Q: One arginine on the target meets a whole stretch of the binder's first helix. The target is a PBS lyase HEAT-like repeat protein from Methanomicrobiales, possibly just one domain of it, and the binder is a 70-residue minibinder.

Target: MSLEWQGQEYSVLPRGGVYDLISAAQSGADSETRQRAVAALGKSGDPRAVRPVADLLYDADPEIRLASAIALGLLRSGRPVDDLVARLRDRTEHAAIREQAAVALTAIRSTGAVCGLREFAADGNEDDALRTRTENLLKGIGAKEMSSGP

Starting binder: RTRAEEEAFDKEMLIDYLFWYLERVPPDSPEARRLRAYIRKAKSLSAETASRIVRSPESIDEAKALLDAA

This is the structural model for those sequences.
Amino acid sequence: MSLEWQGQEYSVLPRGGVYDLISAAQSGADSETRQRAVAALGKSGDPRAVRPVADLLYDADPEIRLASAIALGLLRSGRPVDDLVARLRDRTEHAAIREQAAVALTAIRSTGAVCGLREFAADGNEDDALRTRTENLLKGIGAKEMSSGP
Amino acid sequence: RTRAEEEAFDKEMLIDYLFWYLERVPPDSPEARRLRAYIRKAKSLSAETASRIVRSPESIDEAKALLDAA
């Protein structure tokens, strides 16, 4: 058993581990290395990753932006909700990244995330396919809540 | 990327780290009130001090102890 499990049982990596992944995500030699680091940060559940991964939503490499949206959905912090909504509403962004921002907002499920999804879906000036996808995500939240009881 | 820029980033990381825990406790609880106080403390610290705090501990309890001592 490790020295103390209480805080470490929340997927906090060993000393230096999460910071090595953060460094690799920010500064890795190639896109594949960076993508793997971002994915590992999301899977770790370590809340120290929230800020670094949120900043990578604005990375020049679209594969890193996509990986970051996925990882934020796994981390489930309300802090980057405005950033994720900005990704969803950015018409110059790749469709896959916009959709993944909506998926991440669904996973976060905070009041701000749900409001952002609803406002996007209701906006007639937005892309119809993405609005429909967002409506379906919102329905899944409602249906899941109704059926999650024993 | 200068040392000062890294420390400022670390301060933002500490604040988001504390918010993550705040989001997981009842909003009217004593725990929530303590976390809000820690967040205010973290915002008031120098970037250098905040950077050391976020990078030193393996647990939220260690981070709280360092914030109390600062």

What surrounds that arginine?

A: It is R51, in a helical patch with the target's P47, R48, P52 and D55, flanked by Y19 and a loop carrying R76 to R79. The binder's helix 1 covers most of this site, while helix 3 and the following loop reach Y19 and R48. All structures and binding outcomes here are computed, not measured.

Q: The binder's Y17, in helix 1, rests against the target's P47 and R48. Which way does affinity move with Y17→F?

A: Downward, in the prediction. Phenylalanine keeps both neighbors and lacks only the hydroxyl, so the contacts don't explain the drop. The starting design remains the baseline.

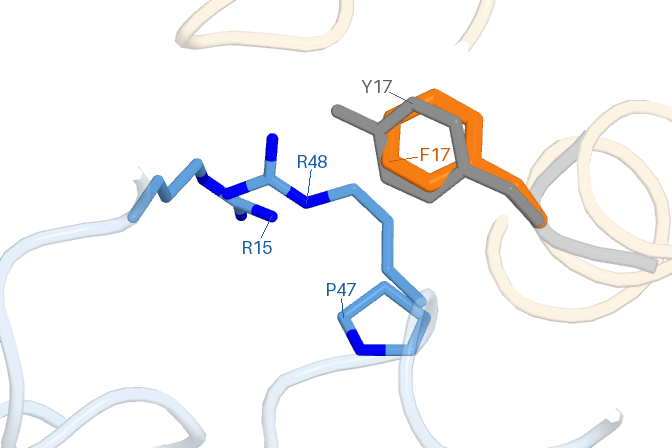
Y17→F near the target's R15, P47 and R48, with the old side chain gray, the new one orange and target residues blue. The close-ups each come from a single predicted structure, whose polar contacts are dashed; a bond that most other predictions lack is treated as absent in the text.

Q: The binder's R55, in helix 3, lies against the target's Y19. How does the R55→F variant bind compared with the baseline?

A: More weakly, as modelled. The new ring still meets Y19, so arginine may offer something beyond bulk, perhaps a positive charge beside an aromatic ring.

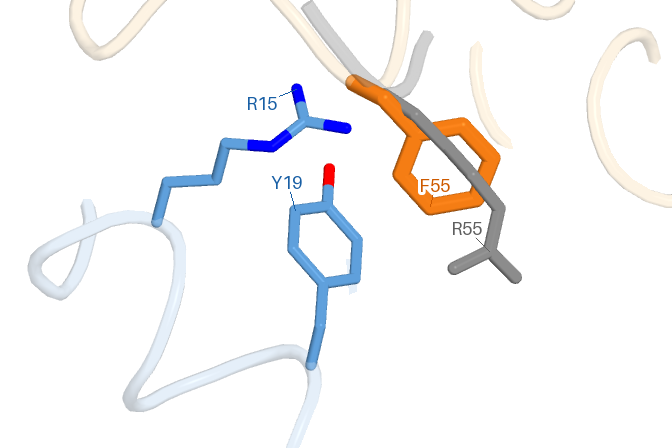
R55→F with the target's R15 and Y19.

Q: The binder's loop residue E58 only grazes the target's P14, R15 and G16. Verdict on E58→R?

A: Predicted neutral, and the baseline stays. Arginine brushes P14 and R15, probably too lightly for the charge reversal to register.

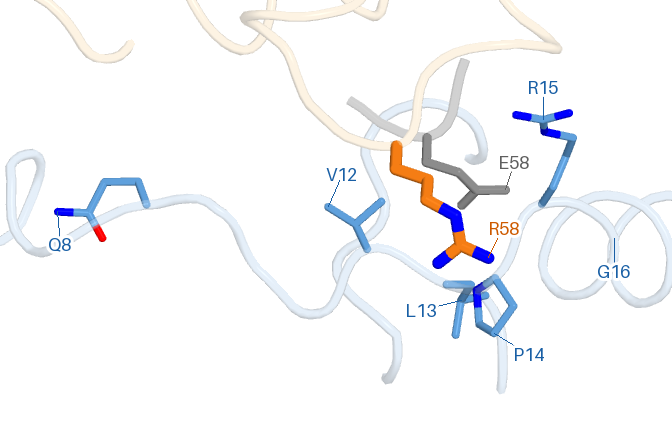
E58→R near the target's P14, R15 and G16.

Q: The binder's F9, in helix 1, sits against the target's R51, P52 and D55. Where does F9→W take affinity?

A: Sharply downward, by prediction. The variant has no reliable placement on the target, so its contacts can't be read. The larger double ring may not fit here.

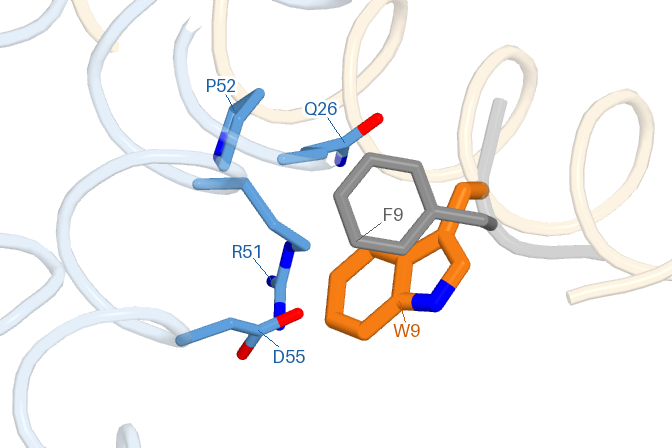
F9→W with the target's Q26, R51, P52 and D55.

Q: R1, at the binder's tip, makes no lasting contact with the target. How does R1→K compare?

A: It is expected to bind much as the baseline does and isn't kept. Lysine preserves the charge and likewise stays off the interface.

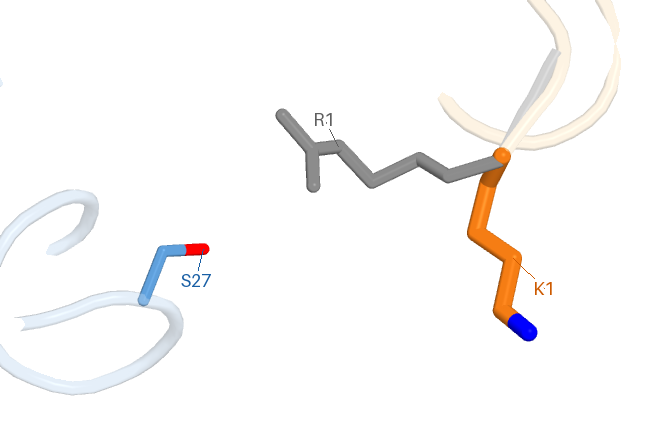
R1→K with the target's S27.

Q: Back to the binder's F9, against the target's R51, P52 and D55. Verdict on F9→Y?

A: Beneficial in the prediction, and this becomes the baseline. Tyrosine keeps those contacts and adds a hydrogen bond to the target's D55, although the binder's E12 loses touch with R51. The likely gain is a hydroxyl that reaches a carboxylate without the bulk of tryptophan.

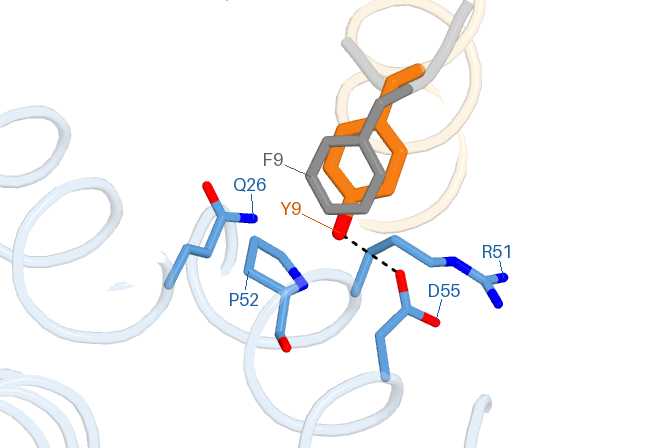
F9→Y with the target's Q26, R51, P52 and D55.

Q: The binder's loop residue P57 hydrogen-bonds through its backbone to the target's R48. Which way does affinity go with P57→I?

A: Upward, as computed, so I57 joins Y9 in the baseline. The backbone bond persists and nothing new appears. Releasing proline's constraint may help the loop settle, but the contacts don't show that.

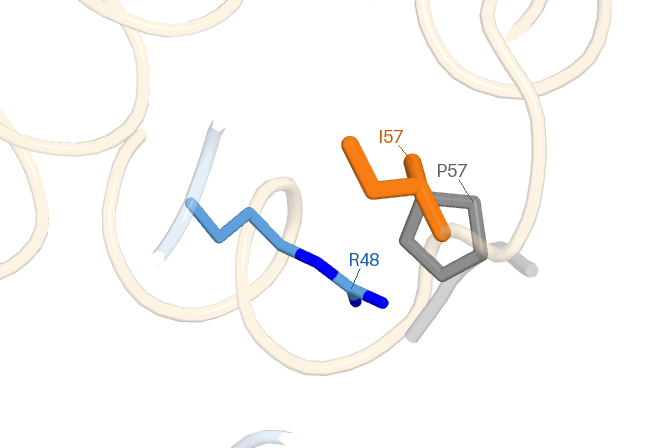
P57→I beside the target's R48.

Q: The binder's R55 still leans on the target's Y19. How does the R55→D variant bind?

A: More weakly than the baseline, by prediction. The short aspartate only skims the target's Y19 and R48. With phenylalanine also falling short, the position seems to suit arginine's combination of reach and positive charge.

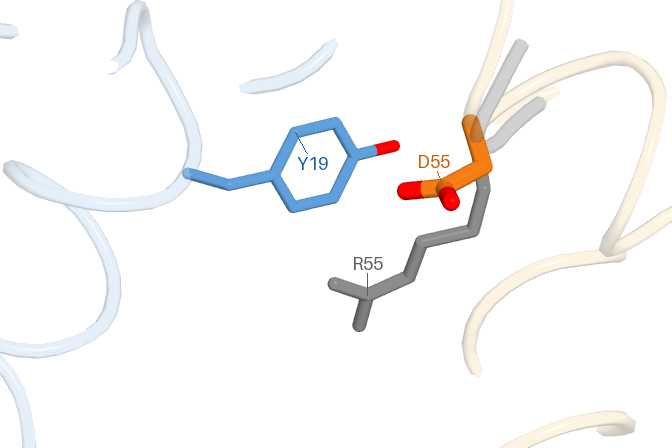
R55→D beside the target's Y19.

Q: On this baseline too, the binder's Y17 meets the target's P47 and R48. Verdict on Y17→F here?

A: Neutral, as modelled, so tyrosine stays. The ring again keeps both contacts. The earlier penalty for losing the hydroxyl may depend on the surrounding design, and neither comparison favors phenylalanine.

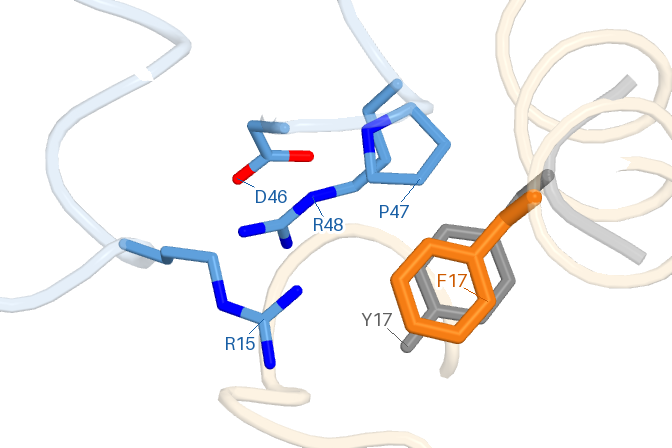
Y17→F with the target's R15, D46, P47 and R48.

Q: The binder's D16, in helix 1, now forms salt bridges with the target's R51 and R79. What does D16→E do to affinity?

A: The prediction moves downward. Glutamate holds R79 but loses R51. The charge is unchanged, so the extra methylene probably carries the carboxylate out of position for sharing the arginines.

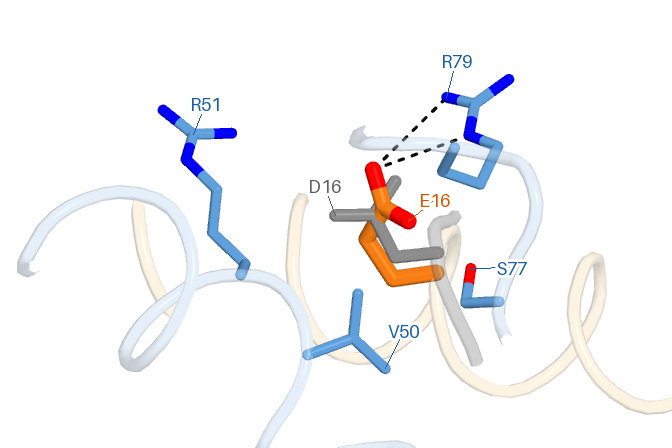
D16→E with the target's V50, R51, S77 and R79.

Q: The binder's I57 has that backbone bond to the target's R48. How does I57→L compare?

A: Its modelled binding matches the baseline, which keeps isoleucine. Leucine retains the bond and also nestles against R48, with no evident benefit. Either branched hydrophobic shape seems acceptable.

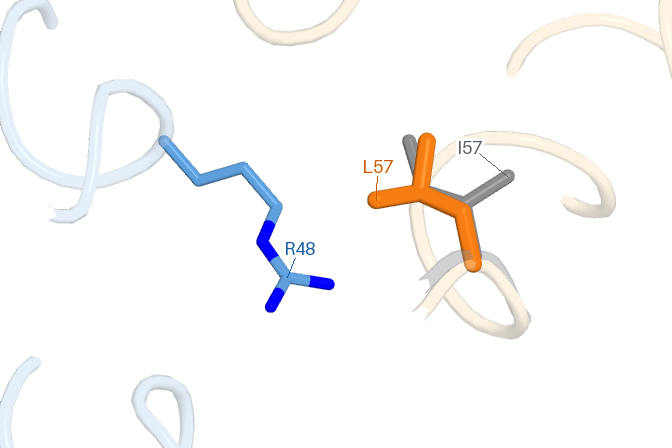
I57→L beside the target's R48.

Q: The binder's Y21, in helix 1, by now has only a glancing contact with the target's P47. Verdict on Y21→M?

A: Strongly detrimental in the prediction. Methionine makes no persistent target contact, yet losing so light a touch hardly explains the drop. The ring might support the binder's own structure.

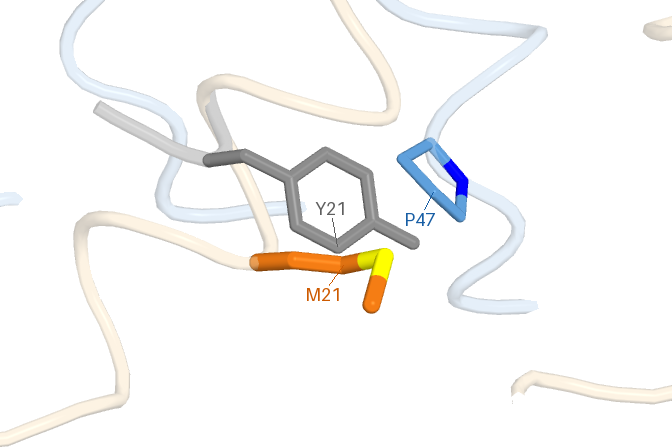
Y21→M near the target's P47.

Q: The binder's E23, in helix 1, hydrogen-bonds to the backbone of the target's G78. Which way does E23→P move affinity?

A: Downward, as computed. Proline loses that contact, having no side-chain group to make the bond, and it may also distort the helix.

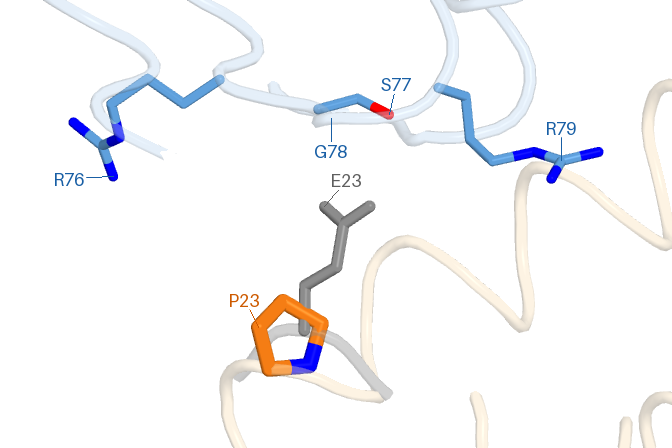
E23→P beside the target's R76, S77, G78 and R79.

Q: Next door, the binder's R24 hydrogen-bonds to the backbone of the target's L75 and R76. How does the R24→Y variant bind?

A: Far more weakly than the baseline, by prediction. Tyrosine keeps the R76 bond but loses L75. Elsewhere, the binder's S56 gains a backbone bond to the target's R15, and its E58 meets R15 and bonds to the G16 backbone, without making up the loss. Arginine's several hydrogen-bond donors probably suit neighboring backbone carbonyls better than a lone hydroxyl does.

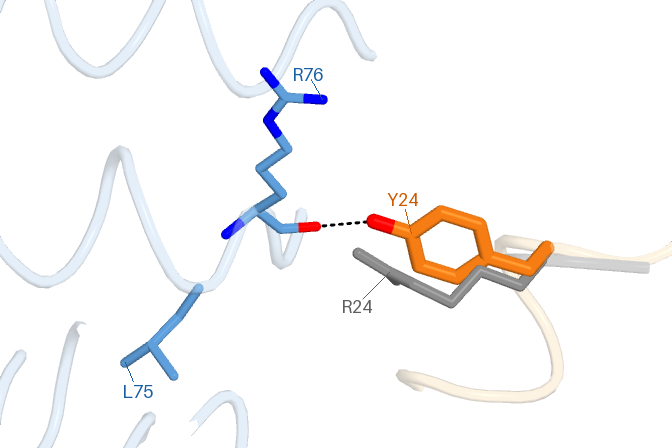
R24→Y with the target's L75 and R76.

Q: Return to the binder's E23 and its bond to the target's G78 backbone. Verdict on E23→K?

A: Heavily detrimental, as modelled, with no trustworthy bound arrangement to inspect. Like proline, lysine cannot replace glutamate as a hydrogen-bond acceptor. It may also be repelled by the target's R76 and R79.

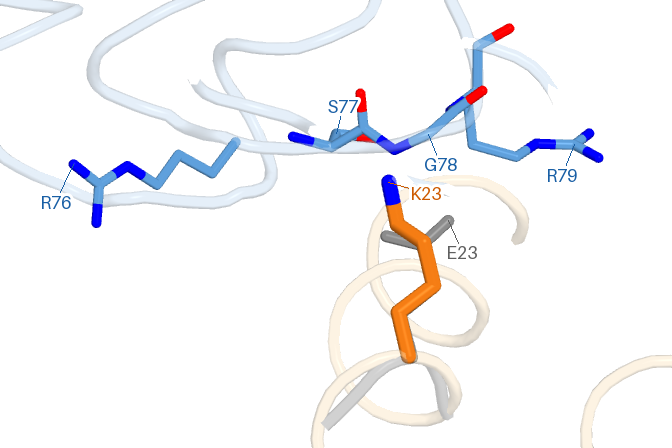
E23→K laid onto the earlier design's pose, with the target's R76, S77, G78 and R79.

Q: The binder's I15, in helix 1, just brushes the target's R79. Where does affinity go with I15→V?

A: Nowhere; the prediction stays put, as does the baseline. Valine is equally marginal to R79, so the missing carbon probably contributes little.

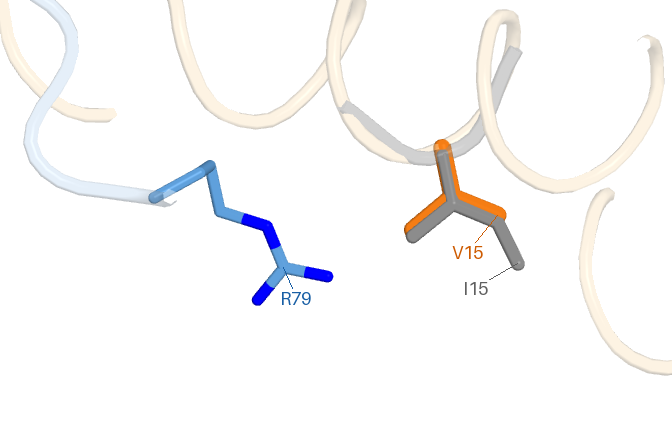
I15→V near the target's R79.

Q: On the present baseline, the binder's E58 has no consistent target contact. How does E58→K compare?

A: It is predicted to bind more tightly and becomes the baseline. Lysine also stays clear of the target, but the binder's D10 gains a hydrogen bond to the target's Y19, and its I57 settles against R48. The effect looks indirect. Arginine here was neutral on the starting design, so positive charge alone isn't an established explanation.

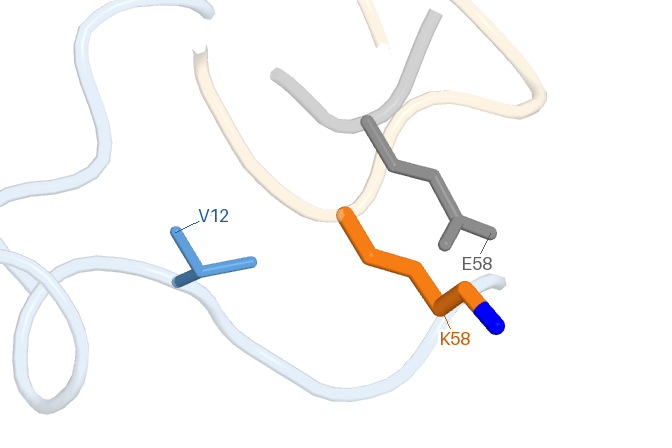
E58→K with the target's V12.

Q: The binder's M13, in helix 1, lies among the target's Y19, R48, R51 and P52. Verdict on M13→I?

A: Beneficial, as computed, and it is carried forward. Isoleucine touches the same residues, so the contacts alone don't account for the gain. A compact, less flexible side chain may fit this spot more snugly.

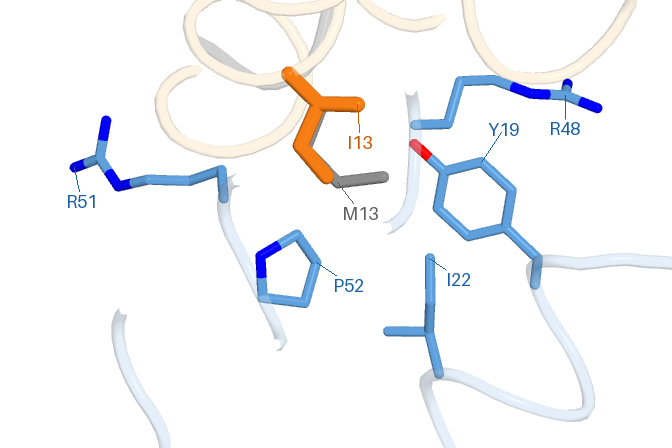
M13→I with the target's Y19, I22, R48, R51 and P52.

Q: Which design comes out best overall?

A: The one combining F9→Y, P57→I, E58→K and M13→I. Its predicted binding is far better than the start's, and its interface is modelled with confidence.

Final binder: RTRAEEEAYDKEILIDYLFWYLERVPPDSPEARRLRAYIRKAKSLSAETASRIVRSIKSIDEAKALLDAA

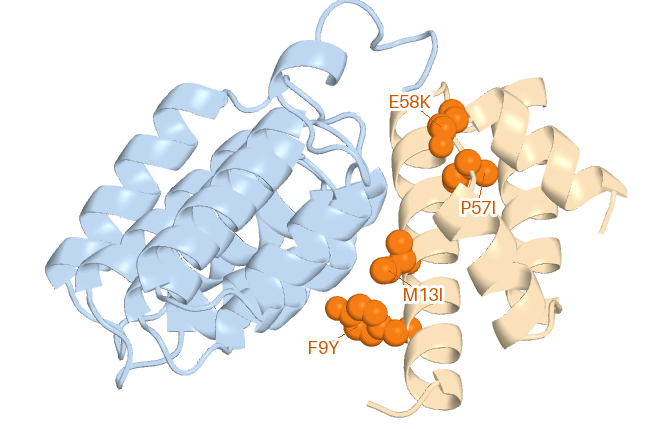
The whole final complex, with the target pale blue, the binder pale orange and side chains that differ from the start as orange spheres.

Q: What does this target want from a binder?

A: The predictions favor a helix that pairs hydrophobic packing with precisely placed polar groups. At binder position 9, tyrosine covers the target's R51 and P52 and bonds to D55. At 13, isoleucine sits among the target's Y19, R48, R51 and P52. Position 16 prefers the short aspartate, which in the final model bridges to R79 while the binder's E12 pairs with R51. Tyrosines are worth keeping at 17 and 21.

Along the target's L75 to G78 stretch, the predictions favor backbone hydrogen bonding by the binder's E23 and R24. The binder's F19 and W20 also meet this side of the site, though neither is varied. Across the interface, they favor arginine at 55 against the target's Y19, isoleucine or leucine at 57 beside R48, and lysine at 58, apparently for indirect reasons.

They argue against tryptophan at 9, glutamate at 16, methionine at 21, proline or lysine at 23, tyrosine at 24, and phenylalanine or aspartate at 55. Conservative mutations at the peripheral positions 1 and 15 are expected to change little.